How can a small helical protein grip a surface where exposed leucines and loop backbone lie among acidic and basic side chains? That is the problem at this site on inorganic pyrophosphatase, where water competes for every polar group. No experiment stands behind what follows: structures and outcomes alike are computed predictions.

Target: MAFENKIVEAFIEIPTGSQNKYEFDKERGIFKLDRVLYSPMFYPAEYGYLQNTLALDGDPLDILVITTNPPFPGCVIDTRVIGYLNMVDSGEEDAKLIGVPVEDPRFDEVRSIEDLPQHKLKEIAHFFERYKDLQGKRTEIGTWEGPEAAAKLIDECIARYNEQK

Starting 77-residue minibinder: GLAAFLRMSPSEKRRVLKRAVKRFLRPARRLMMRAVDATNSPESGLSDAQKRRLRRFLYRPYFRLRKFLFRLVDRAV

Backbone model:
């Protein structure tokens, strides 16, 4: 049986190119500026999370979306998940999904991380490795994982969310 | 130190204290995850329903304690 990529609703907090770290305050229904990044670095993709998921760090599962044009904070993008990046932030495992918009034909041929320009993956990993340097924080970059591993991770985080509520 | 911490903004204080809570809970998280991994193992002999019930038992105390401690930080700062 052929694998079918997971399709998810990505809730975008921070658009590509932003130095602003926006954060959605669920209780108040507003966006807050958490901070301007301390480094002259800019988010390399749309960045947000999957609602109704629970990662081991206690937050929803994070996602990056590669798009043609950046949306606005709070935009939901129907996203085909093509993999994830493993990393360790402050001694804790942290996973960042990566995907592309379902409704943009420019990405129809993108089904796995191997289908993206490999330098883009290096830029993303480099961003998360270094963007906290002027905050004095260590981040370890691990490996990129494929879409099957990502689908399994998503299912685990959905189940965890439902099992602990 | 303490003097530097006291000069921080409320948001900075919350971030520092939440990081400390995460570090404090790290051994408990690792223990919980070893138990979850054992539960999920095919060698456990558990049905899918039994696995879900045991995972809930393992997750709830950890995540509820974490949420409680984060709320204490929010109220203290």
């Amino acid at each position: 049986m052929a694998f079918e990529n997971k399709i998810v609703e990505a809730f975008i907090e921070i658009p590509t190119g932003s130095q602003n770290k926006y954060e959605f305050d669920k209780e108040r229904g507003i966006f807050k500026l958490d901070r301007v990044l301390y480094s002259p670095m800019f988010y390399p993709a749309e960045y947000g999370y999957l609602q109704n998921t629970l990662a081991l760090d206690g937050d929803p599962l994070d996602i990056l979306v590669i798009t043609t044009n950046p949306p606005f904070p709070g935009c939901v993008i129907d996203t085909r998940v093509i993999g994830y990046l493993n990393m360790v932030d402050s001694g804790e495992e942290d996973a960042k999904l990566i995907g592309v918009p379902v409704e943009d034909p420019r990405f129809d041929e993108v089904r796995s991380i191997e289908d993206l320009p490999q330098h883009k993956l290096k830029e993303i990993a480099h961003f998360f490795e270094r963007y906290k340097d002027l905050q004095g924080k260590r981040t370890e970059i691990g490996t990129w994982e494929g879409p099957e591993a990502a689908a399994k991770l998503i299912d685990e985080c959905i189940a965890r969310y439902n099992e602990q509520k | 130190g303490l003097a530097a911490f006291l000069r921080m903004s409320p948001s900075e204080k919350r971030r520092v204290l939440k990081r400390a809570v995460k570090r404090f809970l790290r051994p408990a998280r690792r223990l919980m995850m070893r138990a979850v991994d054992a539960t999920n193992s095919p060698e456990s002999g558990l049905s899918d329903a039994q696995k879900r019930r045991l995972r809930r038992f393992l997750y709830r105390p950890y995540f509820r304690l974490r949420k409680f401690l984060f709320r204490l930080v929010d109220r203290a700062v």

Each trial makes substitutions in the best binder so far, the current lead. Residues belong to the binder unless marked as the target's.

Trial 1. In helix 3, F63 rests against target L54, L56, G58 and R160, while R66 touches target G58 and hydrogen-bonds to the target D57 backbone. Would F63H+R66H outcompete the starting design?

Result: No, it is predicted to lose badly, with no reliable bound arrangement. Histidine may be too polar to replace F63, but the two effects are not separated.

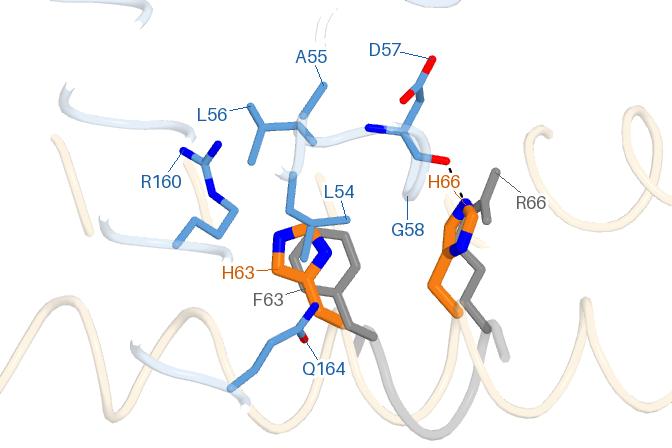
F63H+R66H beside target L54, L56, D57 and R160, with old side chains gray, new ones orange and target residues blue. Dashes in these pictures mark polar contacts in a single prediction; only those that persist from model to model count as bonds in the text.

Trial 2. R56, in helix 3, leans on target E163. Does R56K disrupt association?

Result: No, predicted association is essentially unaffected, and the current lead stays. Lysine keeps both contact and charge, which probably suffices.

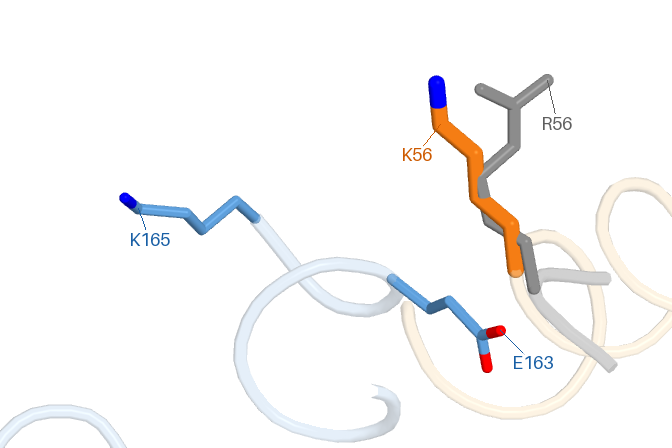
R56K near target E163 and K165.

Trial 3. In helix 2, R19 meets the like-charged target K137 and M33 touches target L56. In helix 3, R55 salt-bridges to target E163 and Y59 hydrogen-bonds to target R160. Could R19L+M33G+R55K+Y59F weaken the interaction?

Result: Yes, it is predicted to weaken greatly, and no dependable complex emerges. Glycine removes a nonpolar side chain and phenylalanine a hydroxyl; either loss could contribute.

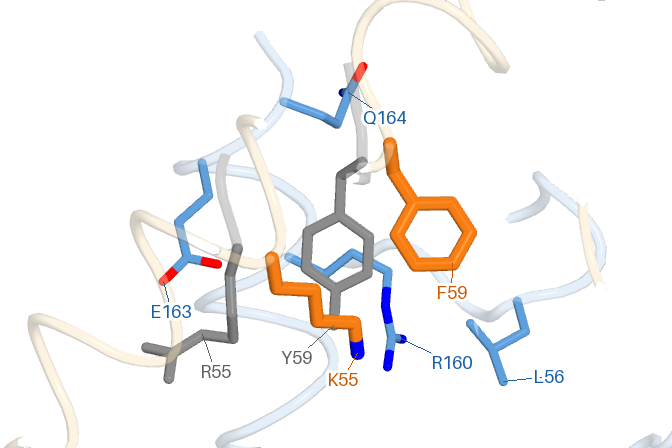
Y59F and R55K overlaid on the earlier pose, near target R160 and E163.

Trial 4. R26, in helix 2, hydrogen-bonds to the target S90 backbone. True or false: with R26E, the binder no longer binds as well as the current lead?

Result: True, predicted binding is far worse, with no clear placement. The new negative charge is probably repelled by nearby target E92.

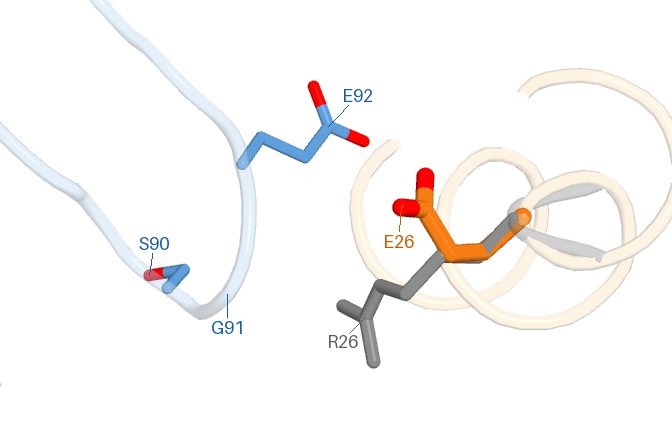
R26E overlaid on the earlier pose, near target S90, G91 and E92.

Trial 5. M32, in helix 2, grazes target L56, and R55 pairs with target E163. Would M32H+R55P outcompete the current lead?

Result: No, it is expected to lose heavily, and its position on the target is uncertain. Proline removes a charge and may distort helix 3, though M32H could share the blame.

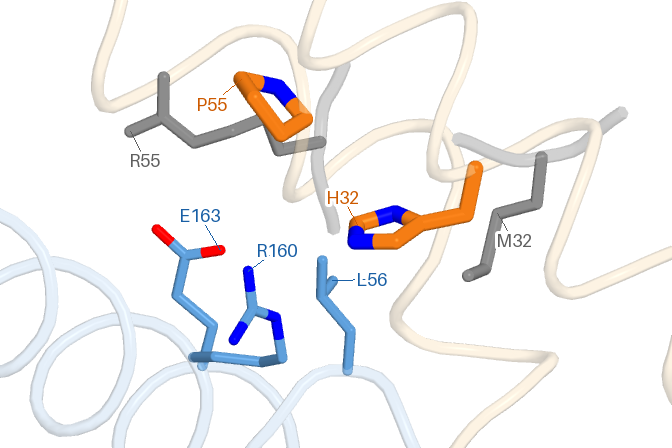
M32H+R55P beside target L56, R160 and E163.

Trial 6. R19 lies against target K137, while R64 in helix 3 brushes target Q164 and K165. Does R19H+R64F disrupt association?

Result: No, modelled association is about the same, and neither substitution is kept. Neither new residue holds a steady contact, so relieving the like-charge pairing seems insufficient in this combination.

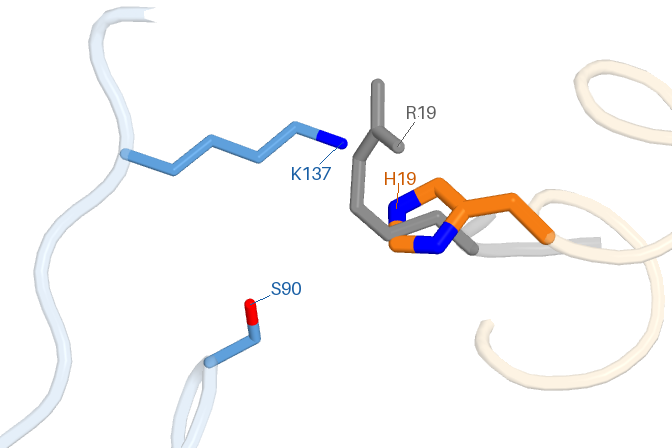
R19H near target S90 and K137.

Trial 7. R60, in helix 3, touches target Q164 and hydrogen-bonds to the target K165 backbone; F63 covers the target's leucine patch. Could R60N+F63V weaken the interaction?

Result: Yes, the computed interaction is much weaker, with no convincing fit. Both side chains shorten and may no longer reach their partners.

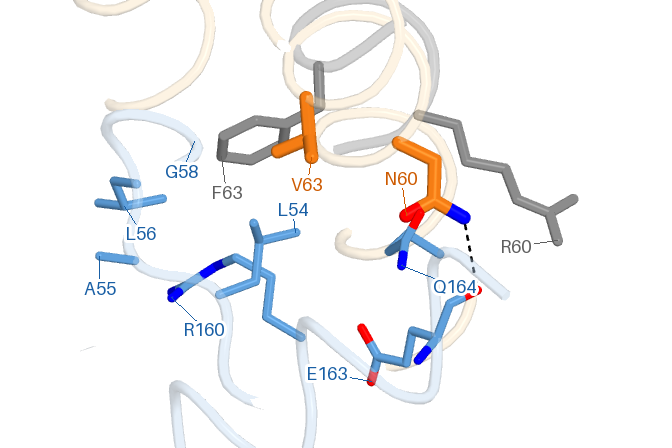
R60N+F63V beside target L54, L56 and Q164.

Trial 8. E12, in helix 2, skims target Y38, and R26 bonds to the target S90 backbone. True or false: with E12R+R26H, the binder falls behind the current lead?

Result: False; it is predicted to bind about as well, and the current lead stays. R12 has no steady partner, H26 grazes target E92, and S11 gains a hydrogen bond to target K32. Position 26 apparently tolerates a mostly neutral residue better than an acid.

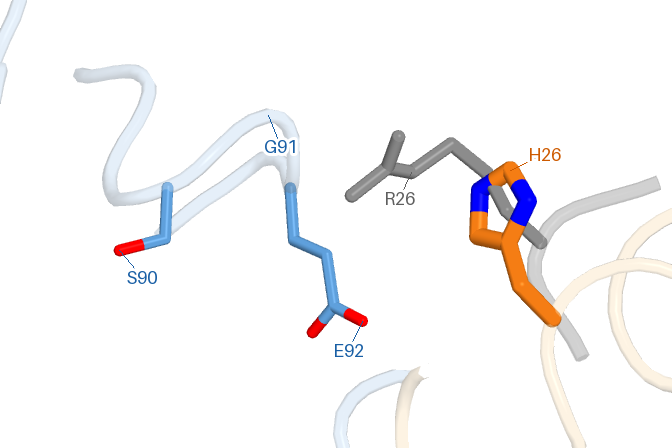
R26H near target S90, G91 and E92.

Trial 9. In helix 2, R15 salt-bridges to target D34 but sits near the like-charged target R35. F63 covers the leucine patch, while S11 and L65 lack steady contacts. Would S11A+R15D+F63Y+L65Y outcompete the current lead?

Result: Yes, it is predicted to, and it becomes the current lead. The A11 backbone hydrogen-bonds to target R35, with which D15 forms a salt bridge. Y63 keeps the ring's contacts and adds a hydrogen bond to the target L56 backbone; Y65 finds no steady partner. Charge matching and the added hydroxyl may both help, but neither is isolated.

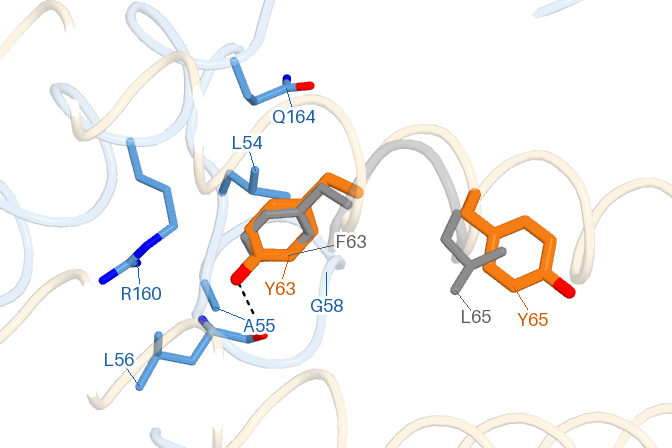
F63Y and L65Y, shown with target L54, L56, G58 and R160.

Trial 10. A11 now bonds through its backbone to target R35, and Y63 spans target L54, L56, G58 and R160. Does A11K+Y63G disrupt association?

Result: Yes, predicted association is severely disrupted, leaving no trustworthy complex. Losing the ring probably uncovers the patch, and lysine may repel target R35.

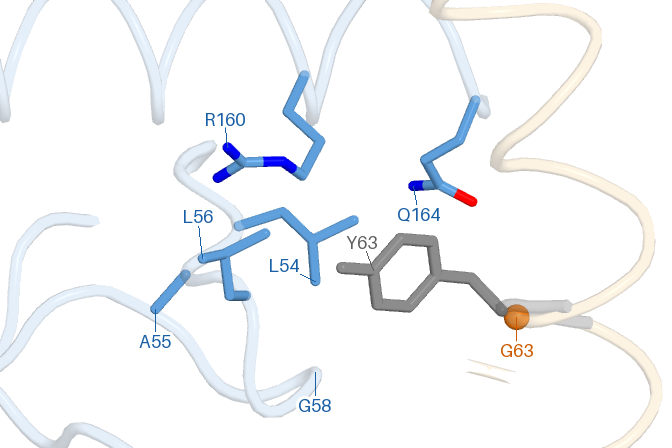
Y63G overlaid on the earlier pose, near target L54, L56, G58 and R160.

Trial 11. R26 bonds to the target S90 backbone, M33 touches target L56, R60 engages target Q164 and K165, and Y63 covers the leucine patch. Could R26H+M33V+R60N+Y63I weaken the interaction?

Result: Yes, the modelled interaction is weaker. I63 still touches the target's leucines but lacks the hydrogen bond, while V33 and N60 make only glancing contacts. H26 bonds to the target G91 backbone and K22 pairs with target D89, but D15 loses its salt bridge. The smaller side chains plausibly loosen the overall fit.

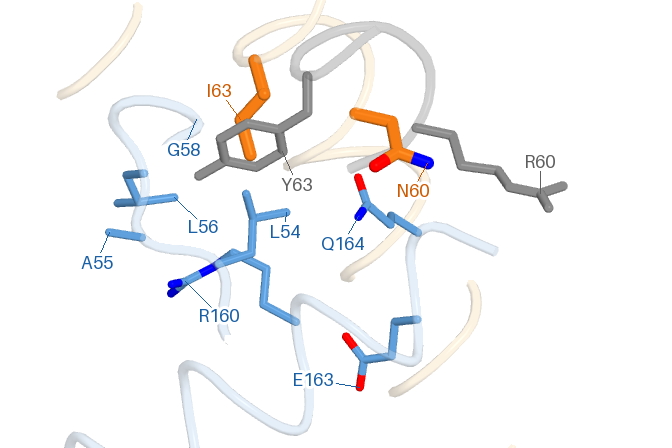
Y63I and R60N beside target L54, L56 and Q164.

Trial 12. In helix 2, K22 touches target E92, and R29 brushes target L56 and E92. R55 pairs with target E163, and Y59 rests on target R160. True or false: with K22Y+R29G+R55Y+Y59R, the binder no longer binds as well?

Result: True, predicted binding is much poorer, and no settled arrangement appears. Removing positive charges near target acids while adding one beside target R160 may explain it.

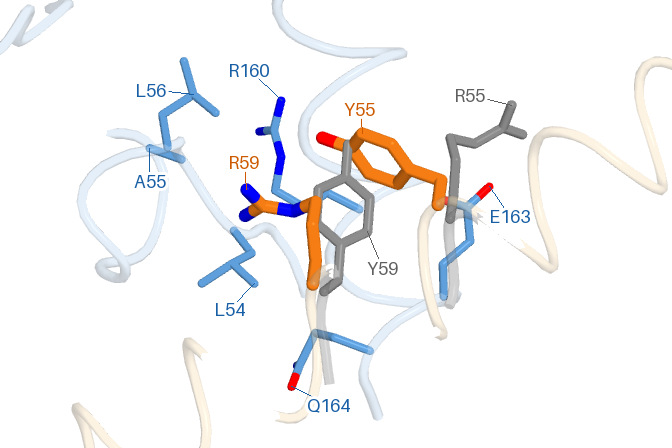
Y59R and R55Y overlaid on the earlier pose, near target R160 and E163.

Trial 13. R14, in helix 2, salt-bridges to target D34, and R29 lightly touches target L56 and E92. Would R14Q+R29K outcompete the current lead?

Result: Plausibly not; the prediction has them evenly matched, so neither substitution is kept. Q14 loses the bridge, while K29 settles against target L56 and pairs with target E92. Loss and gain may cancel.

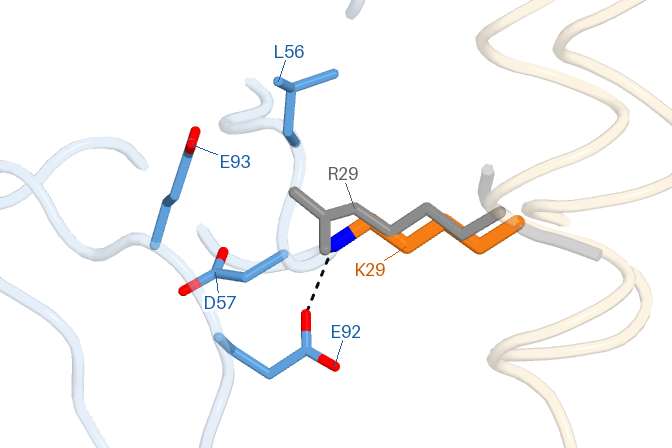
R29K near target L56 and E92.

Trial 14. R66 bonds to the target D57 backbone, touches target G58 and now salt-bridges to target D59. Does R66H disrupt association?

Result: No, predicted association is promoted, and this becomes the current lead. H66 keeps the first two contacts but not the bridge. K22 gains salt bridges to target D57 and D59, and R29 to target E92, while R26 loses its backbone bond. The compact ring may let these neighbours rearrange. In hindsight, F63H looks the likelier culprit in trial 1, although the background differs.

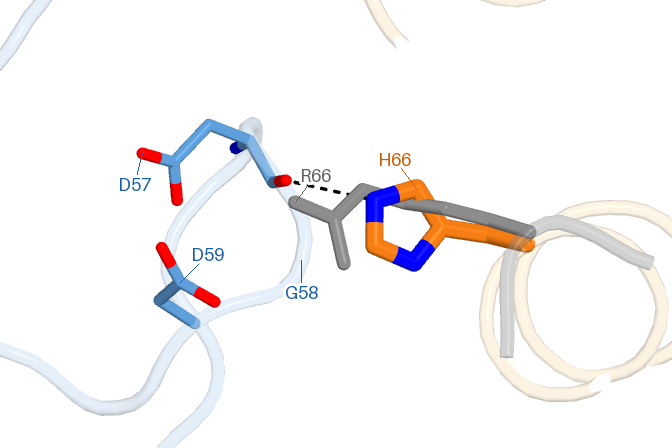
R66H beside target D57, G58 and D59.

Trial 15. R19 lies against target S90 and the positive target K137, while R52 in helix 3 just reaches target E163. Could R19D+R52V weaken the interaction?

Result: Unlikely; it is predicted to strengthen it, and both substitutions are carried forward. D19 salt-bridges to target K137 and V52 nestles against target E163, although K22 loses its new bridges. Turning repulsion into attraction could explain the contrast with trial 6, but valine may also contribute.

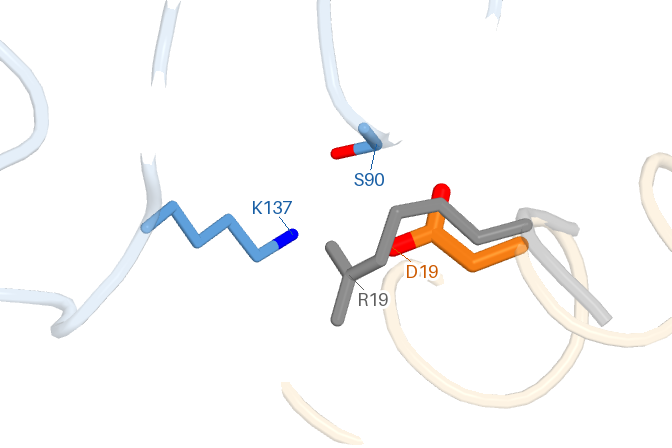
R19D near target S90 and K137.

Trial 16. K22 touches target E92, with which R26 now forms a salt bridge. R55 pairs with target E163, and H66 engages target D57 and G58. True or false: with K22L+R26Y+R55S+H66T, the binder falls behind the current lead?

Result: True, it falls far behind in the prediction, with no reliable placement. Stripping positive charge from opposite the target's acids is a likely cause, though H66T may matter too.

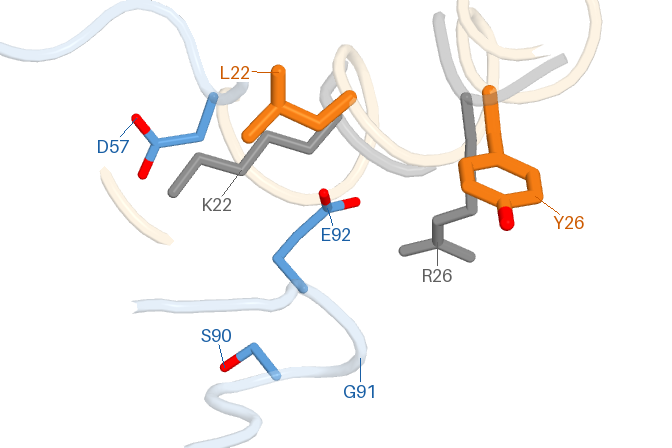
R26Y and K22L overlaid on the earlier pose, near target D57, S90 and E92.

The best design is that of trial 15, carrying S11A+R15D+R19D+R52V+F63Y+L65Y+R66H. It is predicted to bind far better than the start, with a confidently modelled interface.

Final sequence: GLAAFLRMSPAEKRDVLKDAVKRFLRPARRLMMRAVDATNSPESGLSDAQKVRLRRFLYRPYYRYHKFLFRLVDRAV

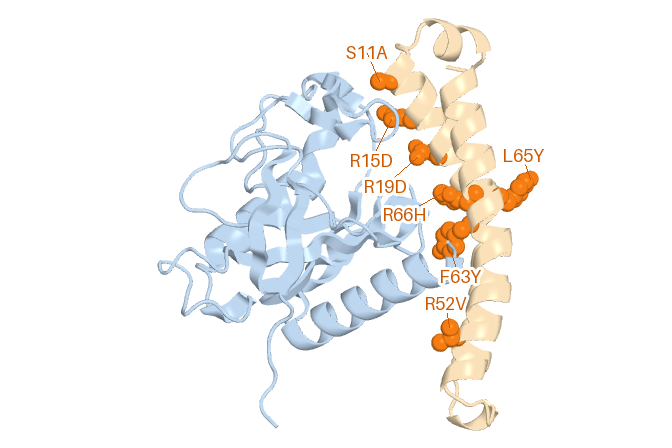
The whole final complex, with the target pale blue, the binder pale orange and side chains that differ from the start as orange spheres.

So what does this target want? On helix 3, the predictions favor a large aromatic at position 63 over target L54 and L56, with tyrosine adding a backbone hydrogen bond. They favor histidine over arginine at 66, and retain Y59 against target R160, R60 against target Q164, and V52 and R55 against target E163. Position 56 accepts lysine or arginine.

On helix 2, they favor designs with matched charges: acids at 15 and 19 facing target R35 and K137, and bases at 22, 26 and 29 around target E92, with M33 covering target L56. They argue directly against glutamate at 26. From combined substitutions only, they also discourage shrinking residue 63, removing the charge at 55, and placing glycine or proline in the contacting helices.